Tuning a nanobody against ribosomal protein bS18

The target is the bacterial small ribosomal subunit protein bS18: MAGRKGGRGKRRKVCYFTANNITHIDYKDVDLLKKFISERGKILPRRVTGTSAKYQRKLTVAIKRARQMALLPYVADE

The starting binder is a 122-residue nanobody: QVQLQESGGGLVQAGGSLRLSCAAAGRLSSDTSMGWFRQAPGKEREFVGTMRWGSGTTYYADSVKGRFIISRDNAKNTVYLQMNSLKPEDTAVYYCAAVGFDSSYRRWQQYWGQGTQVTVSS

Predicted starting complex, target first:
Amino acid sequence: MAGRKGGRGKRRKVCYFTANNITHIDYKDVDLLKKFISERGKILPRRVTGTSAKYQRKLTVAIKRARQMALLPYVADE
Amino acid sequence: QVQLQESGGGLVQAGGSLRLSCAAAGRLSSDTSMGWFRQAPGKEREFVGTMRWGSGTTYYADSVKGRFIISRDNAKNTVYLQMNSLKPEDTAVYYCAAVGFDSSYRRWQQYWGQGTQVTVSS
């Protein structure tokens, strides 16, 4: 299905970090990091979230560090 | 959907100040970031600054740090750009932008205003 190619100011998926000029991802920012993990705690792929390849790597490091510091779960209970 | 409307642009002398406003229609979530980009004639659109709505955390381009201040009015769903010590190089169309989170698809979307002209004369 064709997207909204002709539109302006449309709903385009963006890399959150690029769009906000954020170069450092704080592992303590739990509210933000939760947007990038599934309900089961798995790290979401960049094709889902729109994260650039560069920032996906940094994001993964931040999420894993947050898990080690008990700020995020490894797997959410159901 | 977020609709954004800028205001406050105009002509100002170098060294002067100007405040831009951007009103958002609807309720903003704590995850939403609102901010400013600008585009000078013949140049690509460049990032100016942004504010995360919930925390108030701001990020600025190096070219405007110390001169531009982003603030907000929660009751009006409005973000402001206070531009001080203006230079002719700040002449551009200034765009309000918002980055919102779509929880259904777990992705971020960016929305744009129509822009407001700022002209800084020497």

The site on the target combines loop residues, including Arg11 to Val14, Tyr16 and Asn20 to Ile22, with helical residues such as Leu32, Lys35 and Phe36. Residues are numbered sequentially along each chain, not by an antibody scheme. Every structure and outcome here is a computed prediction, not a laboratory measurement. Mutations are always in the binder, and each variant is made from, and compared with, the template, meaning the best design so far.

1. Val99 in CDR3 lightly brushes target Val14, Tyr16, Ala19 and Asn20. Imagine a variant that differs only by V99F. How would its predicted affinity compare? Result: Much lower. No reliable bound arrangement emerges, probably because a phenyl ring overfills the space available to valine.

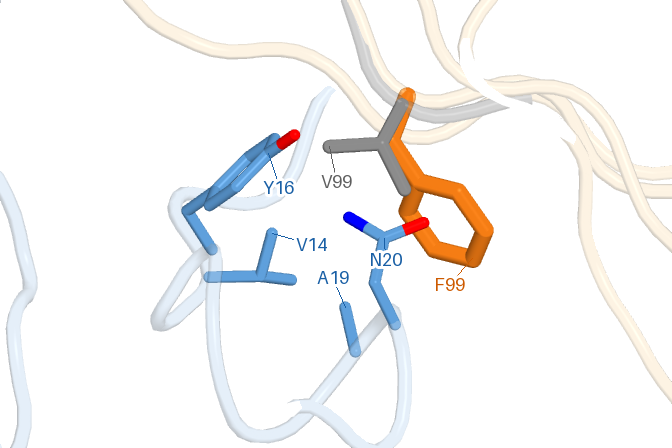
V99F on the template's pose beside target Val14, Tyr16, Ala19 and Asn20, with the old side chain gray, the new one orange and the target blue. These views use one predicted model apiece and draw its polar contacts as dashes; some don't hold up in repeat predictions, and the text doesn't count them.

2. In CDR3, Phe101 rests against target Lys35 and Gln109 against target Arg11. True or false: a variant with F101W and Q109F is predicted to bind about as well as the template? Result: False; it does far worse and cannot be placed with confidence. Both side chains grow, so crowding is plausible at either position.

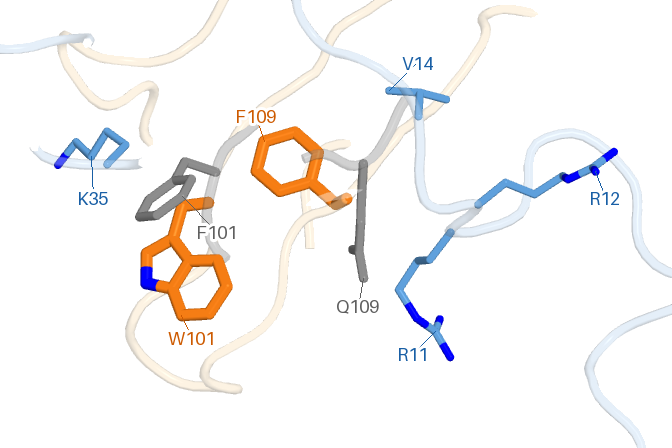
F101W and Q109F on the template's pose, with target Arg11, Arg12, Val14 and Lys35.

3. Arg52 in CDR2 forms a salt bridge with target Asp29. Arg106 in CDR3 touches target Leu44 and hydrogen-bonds to the backbone of Lys34 and Ile37. Is R52D with R106D a favourable change? Result: No, it is predicted to be strongly unfavourable, and the pose becomes uncertain. Aspartate at 52 would likely repel target Asp29, though the charge reversal at 106 may matter as much.

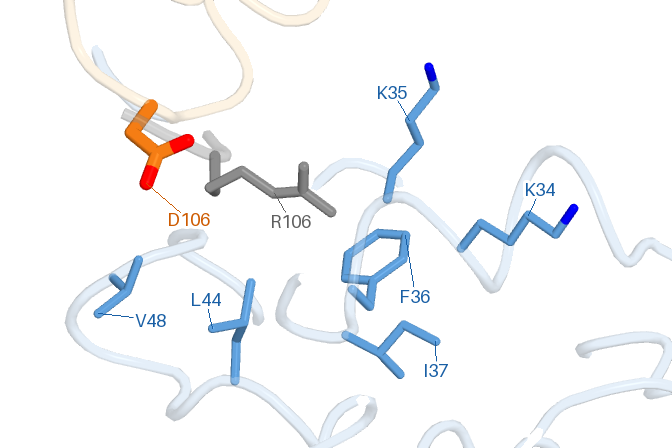
R106D on the template's pose, with target Lys34, Ile37 and Leu44.

4. Phe101 lies against target Lys35. Does the F101H variant outperform the template? Result: Yes, in the prediction, and it becomes the template. His101 keeps the Lys35 contact, while binder Arg106 loses its hydrogen bonds to the target backbone. The contacts do not explain the gain, though a smaller, more polar ring may suit a charged neighbour.

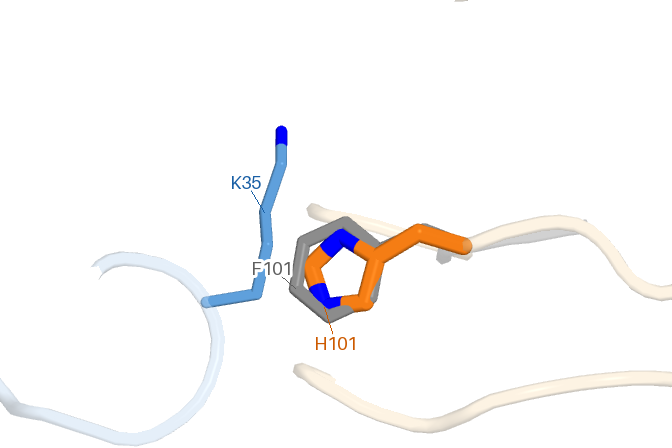
F101H beside target Lys35.

5. Arg106 now forms a salt bridge with target Glu39 and touches Leu44, while Gln110 in CDR3 meets target Val14. Would R106G with Q110E tighten or loosen the modelled grip? Result: Loosen it greatly, leaving no dependable pose. Glycine gives up the side-chain contacts at 106, and glutamate brings a charge next to a nonpolar valine; either could be responsible.

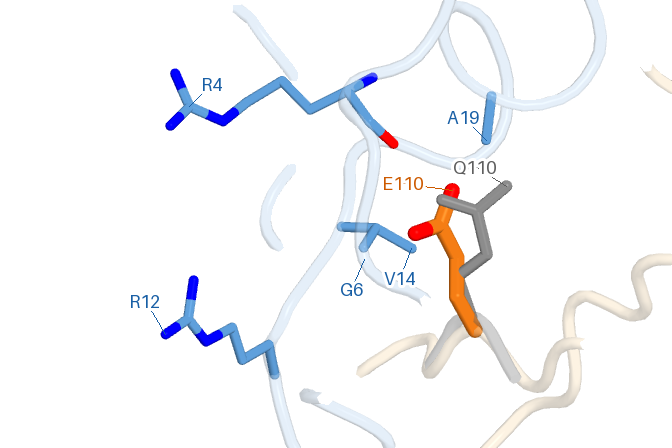
Q110E with target Arg12, Val14 and Ala19.

6. Gln109 touches target Arg11 and hydrogen-bonds to the backbone of Arg12, while Tyr111 in CDR3 has no lasting target contact. Imagine Q109I with Y111F. How would the predicted affinity compare? Result: Higher, and both mutations join the template. Ile109 lies against target Arg11 and Lys13, and Phe111 reaches Arg11. The hydrocarbon stems of these basic residues probably welcome nonpolar partners, although the credit cannot be divided between the mutations.

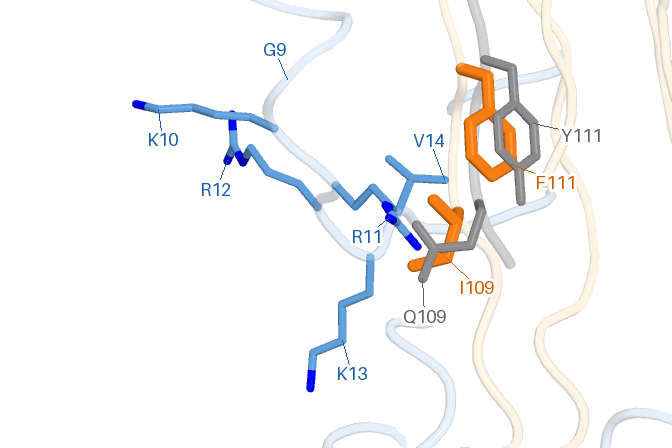
Q109I and Y111F with target Arg11, Arg12 and Lys13.

7. Gly100 in CDR3 makes no steady contact with the target, and Arg106 leans on target Leu44. True or false: G100Q with R106K leaves predicted binding about the same? Result: False; the variant binds better in the model, and both mutations are kept. Lys106 still meets Leu44 and Gln100 finds no steady partner, so the contacts leave the gain unexplained. Replacing glycine might stiffen the loop.

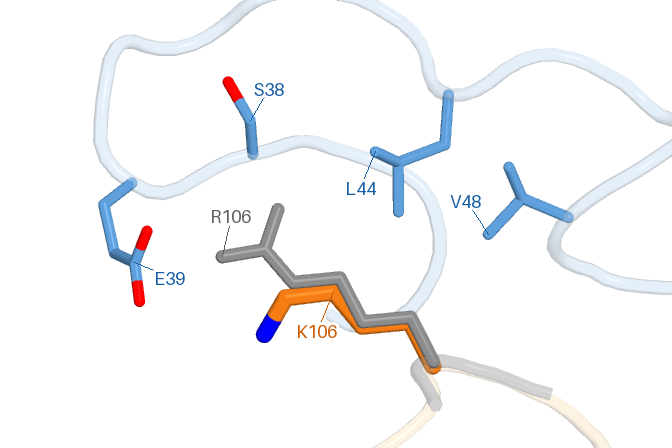
R106K with target Ser38, Glu39, Leu44 and Val48.

8. Thr50 in CDR2 touches and hydrogen-bonds to target Asn20. Is T50S a favourable change? Result: Yes, it is predicted to be, and it enters the template. Ser50 stays against Asn20 and bonds to its backbone. Binder Asp31 gains contact with target Leu32, the backbone of binder Ser33 bonds to Asn20, and binder Arg52 bonds to target Tyr16. Dropping a methyl group seems to let CDR1 and CDR2 settle closer.

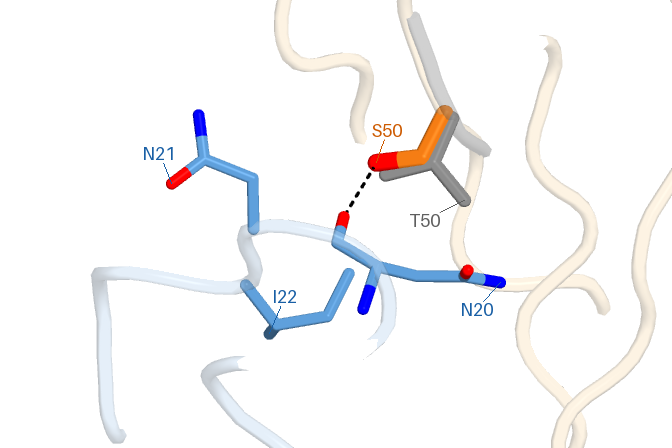
T50S, with the old binder laid onto the new pose, beside target Asn20, Asn21 and Ile22.

9. Binder Asp31 in CDR1 pairs with target Lys35, touches Leu32 and bonds through its backbone to Tyr16. Binder Arg52 pairs with target Asp29, bonds to Tyr16 and lies against Tyr16 and Ile22. Does D31E with R52W outperform the template? Result: No, it is predicted to fall far short, with no trustworthy pose. Tryptophan cannot keep the salt bridge to Asp29, and the longer glutamate may also disturb the fit.

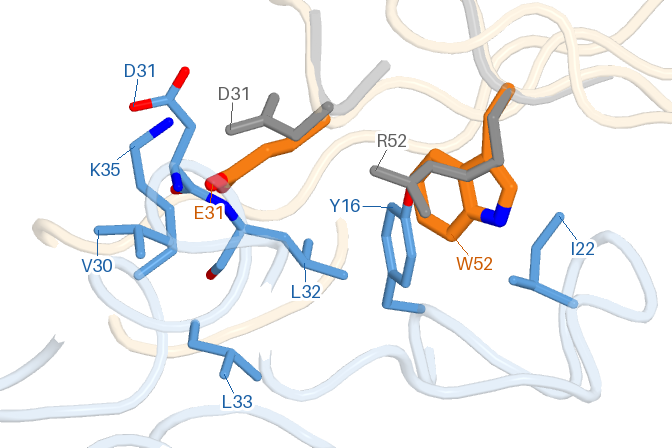
D31E and R52W on the template's pose, with target Tyr16, Ile22, Leu32 and Lys35.

10. Gly35 in CDR1 just grazes target Asn20, and Tyr59 in CDR2 rests on target Ile22. Would G35H with Y59W tighten or loosen the modelled grip? Result: Loosen it sharply, and the binder's placement becomes unclear. Histidine may find no room near Asn20, or tryptophan may fit Ile22 poorly.

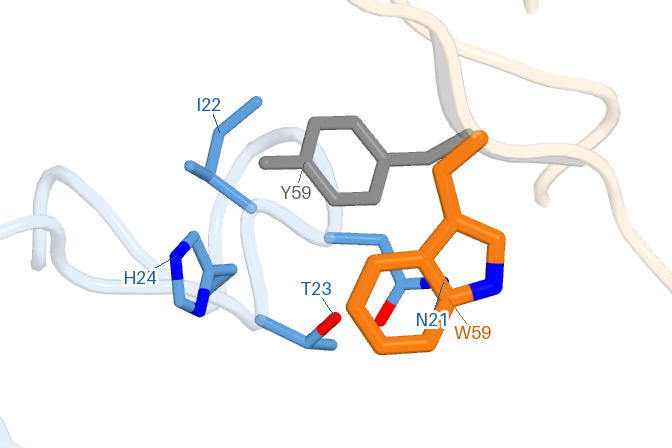
Y59W on the template's pose, with target Asn21, Ile22, Thr23 and His24.

11. Ser33 in CDR1 hydrogen-bonds to target Asn20 through both backbone and side chain, and touches Ile22. Imagine S33D alone. How would the predicted affinity compare? Result: Much lower, with no convincing pose. Aspartate likely buries a charge in a snug spot, and it cannot donate a hydrogen bond as serine's hydroxyl can.

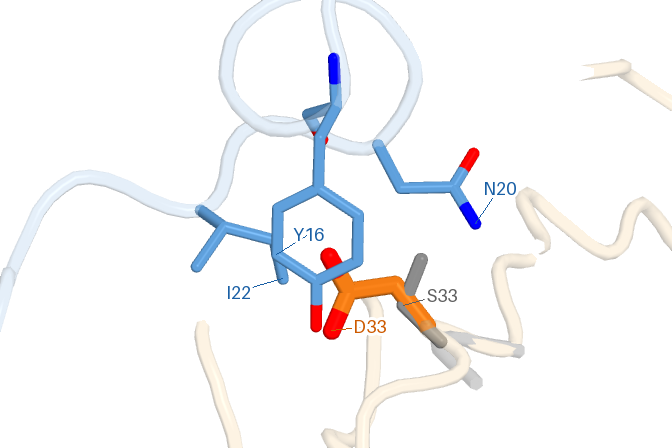
S33D on the template's pose, with target Tyr16, Asn20 and Ile22.

12. Asp102 in CDR3 has no regular target partner. True or false: the D102E variant is predicted to bind about as well as the template? Result: False; it fares far worse. Glu102 also lacks a partner, yet the binder takes a different pose. Contacts do not explain this, but aspartate may help shape the loop.

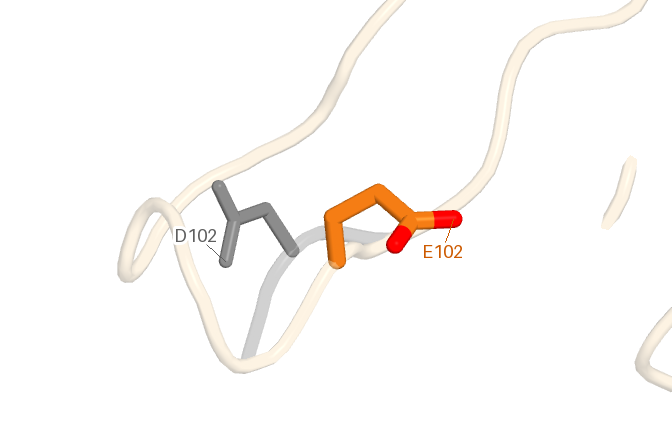
D102E, with the old binder laid onto the new pose and no target residue near enough to draw.

13. Ser50 touches target Asn20 and bonds to its backbone, and His101 meets target Lys35. Is S50T with H101Y a favourable change? Result: No, it is predicted to be very unfavourable. Thr50 still bonds to Asn20, and Tyr101 adds a bond to the Lys35 backbone. Despite some gains elsewhere, binder Asp31 loses target Tyr16 and Leu32, and the backbone of binder Ser33 lets go of Asn20. This looks like an undoing of variant 8, and the larger ring may add to the cost.

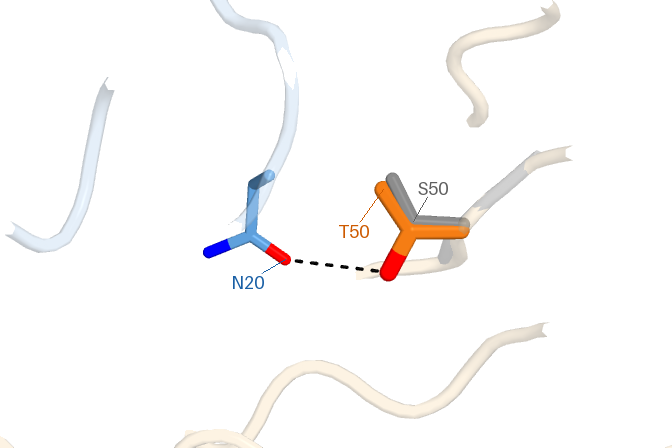
S50T, with the old binder laid onto the new pose, beside target Asn20.

14. Tyr105 in CDR3 makes only glancing contact with target Val48. Does the Y105S variant outperform the template? Result: No, its predicted binding is far weaker. Ser105 has no steady target contact, and the pose changes. So light a contact hardly accounts for the loss; the ring may instead support CDR3 itself.

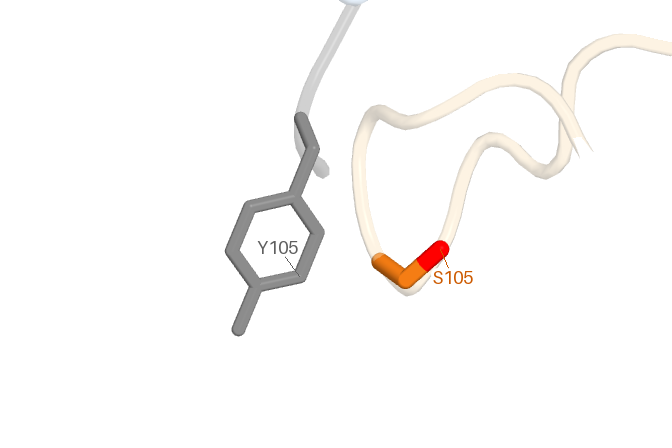
Y105S, with the old binder laid onto the new pose and no target residue near enough to draw.

15. Ser50 engages target Asn20, while Arg52 engages target Tyr16, Ile22 and Asp29. Would S50E with R52I tighten or loosen the modelled grip? Result: Loosen it severely, and no credible pose is found. Glutamate probably crowds Asn20, and isoleucine offers neither a salt bridge nor a side-chain hydrogen bond. Either could be enough.

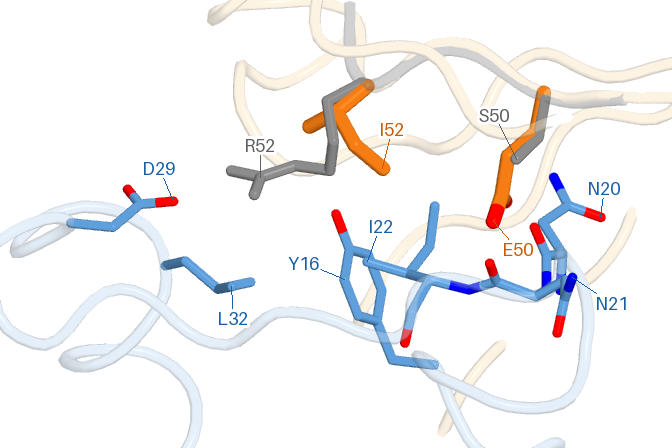
S50E and R52I on the template's pose, with target Tyr16, Asn20, Ile22 and Asp29.

16. Arg107 in CDR3 touches target Lys13 and Thr49, with its positive charge close to that of Lys13. Imagine R107I alone. How would the predicted affinity compare? Result: Roughly unchanged, so the template keeps arginine. Ile107 lies against target Arg11 and Lys13, and binder Ser33 gains contact with Asn20, but binder Arg52 loses target Tyr16 and Ile22. Relief from repulsion may be offset by those losses.

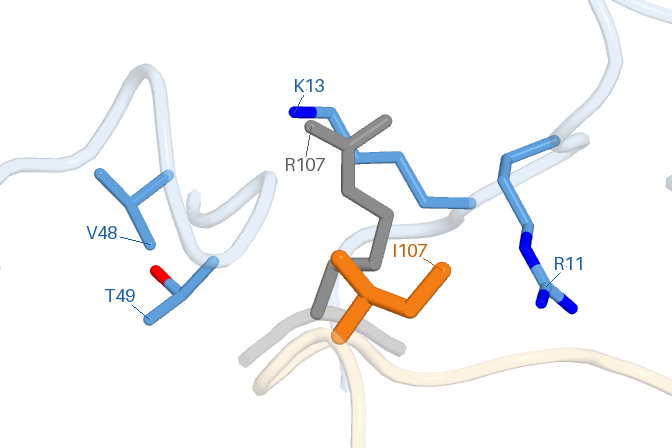
R107I with target Arg11, Lys13, Val48 and Thr49.

17. Arg107 meets target Lys13 and Thr49, and Ile109 meets target Arg11 and Lys13. True or false: R107P with I109V leaves predicted binding about the same? Result: False; it is far worse, and the pose is unresolved. Since isoleucine is tolerated at 107, losing the charge is an unlikely cause. Proline may distort the backbone beside binder Trp108, or valine may cover too little surface.

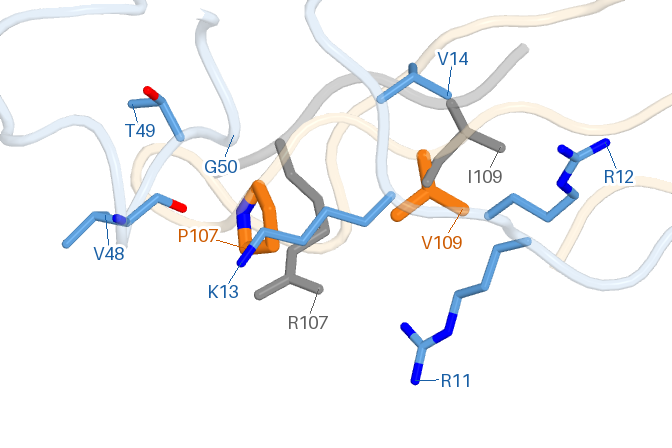
R107P and I109V with target Arg11, Lys13, Val14 and Thr49.

18. Ser50 sits against target Asn20, and His101 against target Lys35. Is S50T with H101W a favourable change? Result: No, the prediction is strongly unfavourable. Both new residues keep those partners, and binder Ser33 gains a bond to target Tyr16. As in variant 13, however, binder Asp31 loses Tyr16 and Leu32, and Ser33 loses its backbone bond to Asn20. The shared threonine is a likely cause, though tryptophan's bulk may contribute.

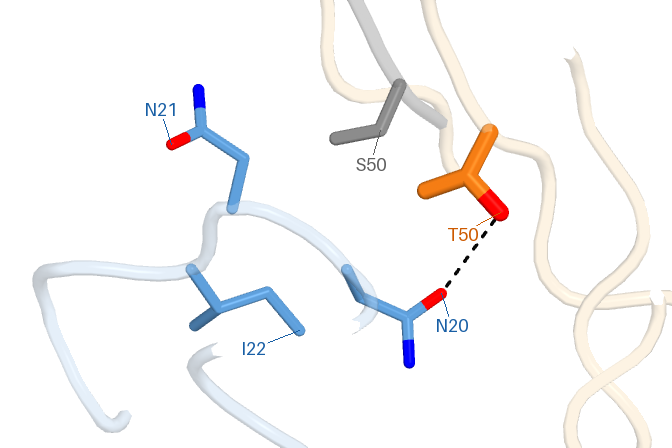
S50T with target Asn20, Asn21 and Ile22.

The best design overall is variant 8, which carries T50S, G100Q, F101H, R106K, Q109I and Y111F. It is predicted to bind far better than the start, with a confidently modelled interface.

Its sequence is: QVQLQESGGGLVQAGGSLRLSCAAAGRLSSDTSMGWFRQAPGKEREFVGSMRWGSGTTYYADSVKGRFIISRDNAKNTVYLQMNSLKPEDTAVYYCAAVQHDSSYKRWIQFWGQGTQVTVSS

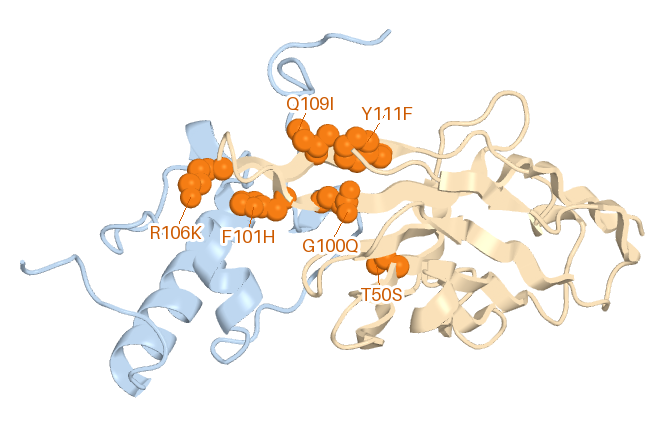
The final complex, with the target pale blue, the binder pale orange and the side chains that differ from the start as orange spheres.

What does this target want from a binder? Around target Asn20, the predictions favor small side chains: serine at binder positions 33 and 50 for hydrogen bonding, and valine at 99. Binder Phe37 and Phe47 flank Asn20, and Tyr59 covers target Ile22. The favored design also pairs opposite charges, binder Arg52 with target Asp29 and binder Asp31 with target Lys35. Every variant that replaces Arg52 does far worse, though each carries another mutation too.

In CDR3, Trp108, never varied here, appears to be the anchor, bonding backbone to backbone with target Val14 and lying against Tyr16, Leu32, Lys35 and Phe36. Binder Gln110 adds hydrogen bonds to target Ala19 and Asn20. The predictions favor histidine at 101 beside target Lys35, the nonpolar pair Ile109 and Phe111 near target Arg11, and Gln100 together with Lys106, which reaches target Leu44. Position 107 accepts arginine or isoleucine.

The predictions discourage bulk or negative charge around target Asn20, and large rings at 101 appear only in variants that do no better than histidine. They also favor leaving binder Asp102 and Tyr105 alone, since even residues that hardly meet the target can decide the modelled pose.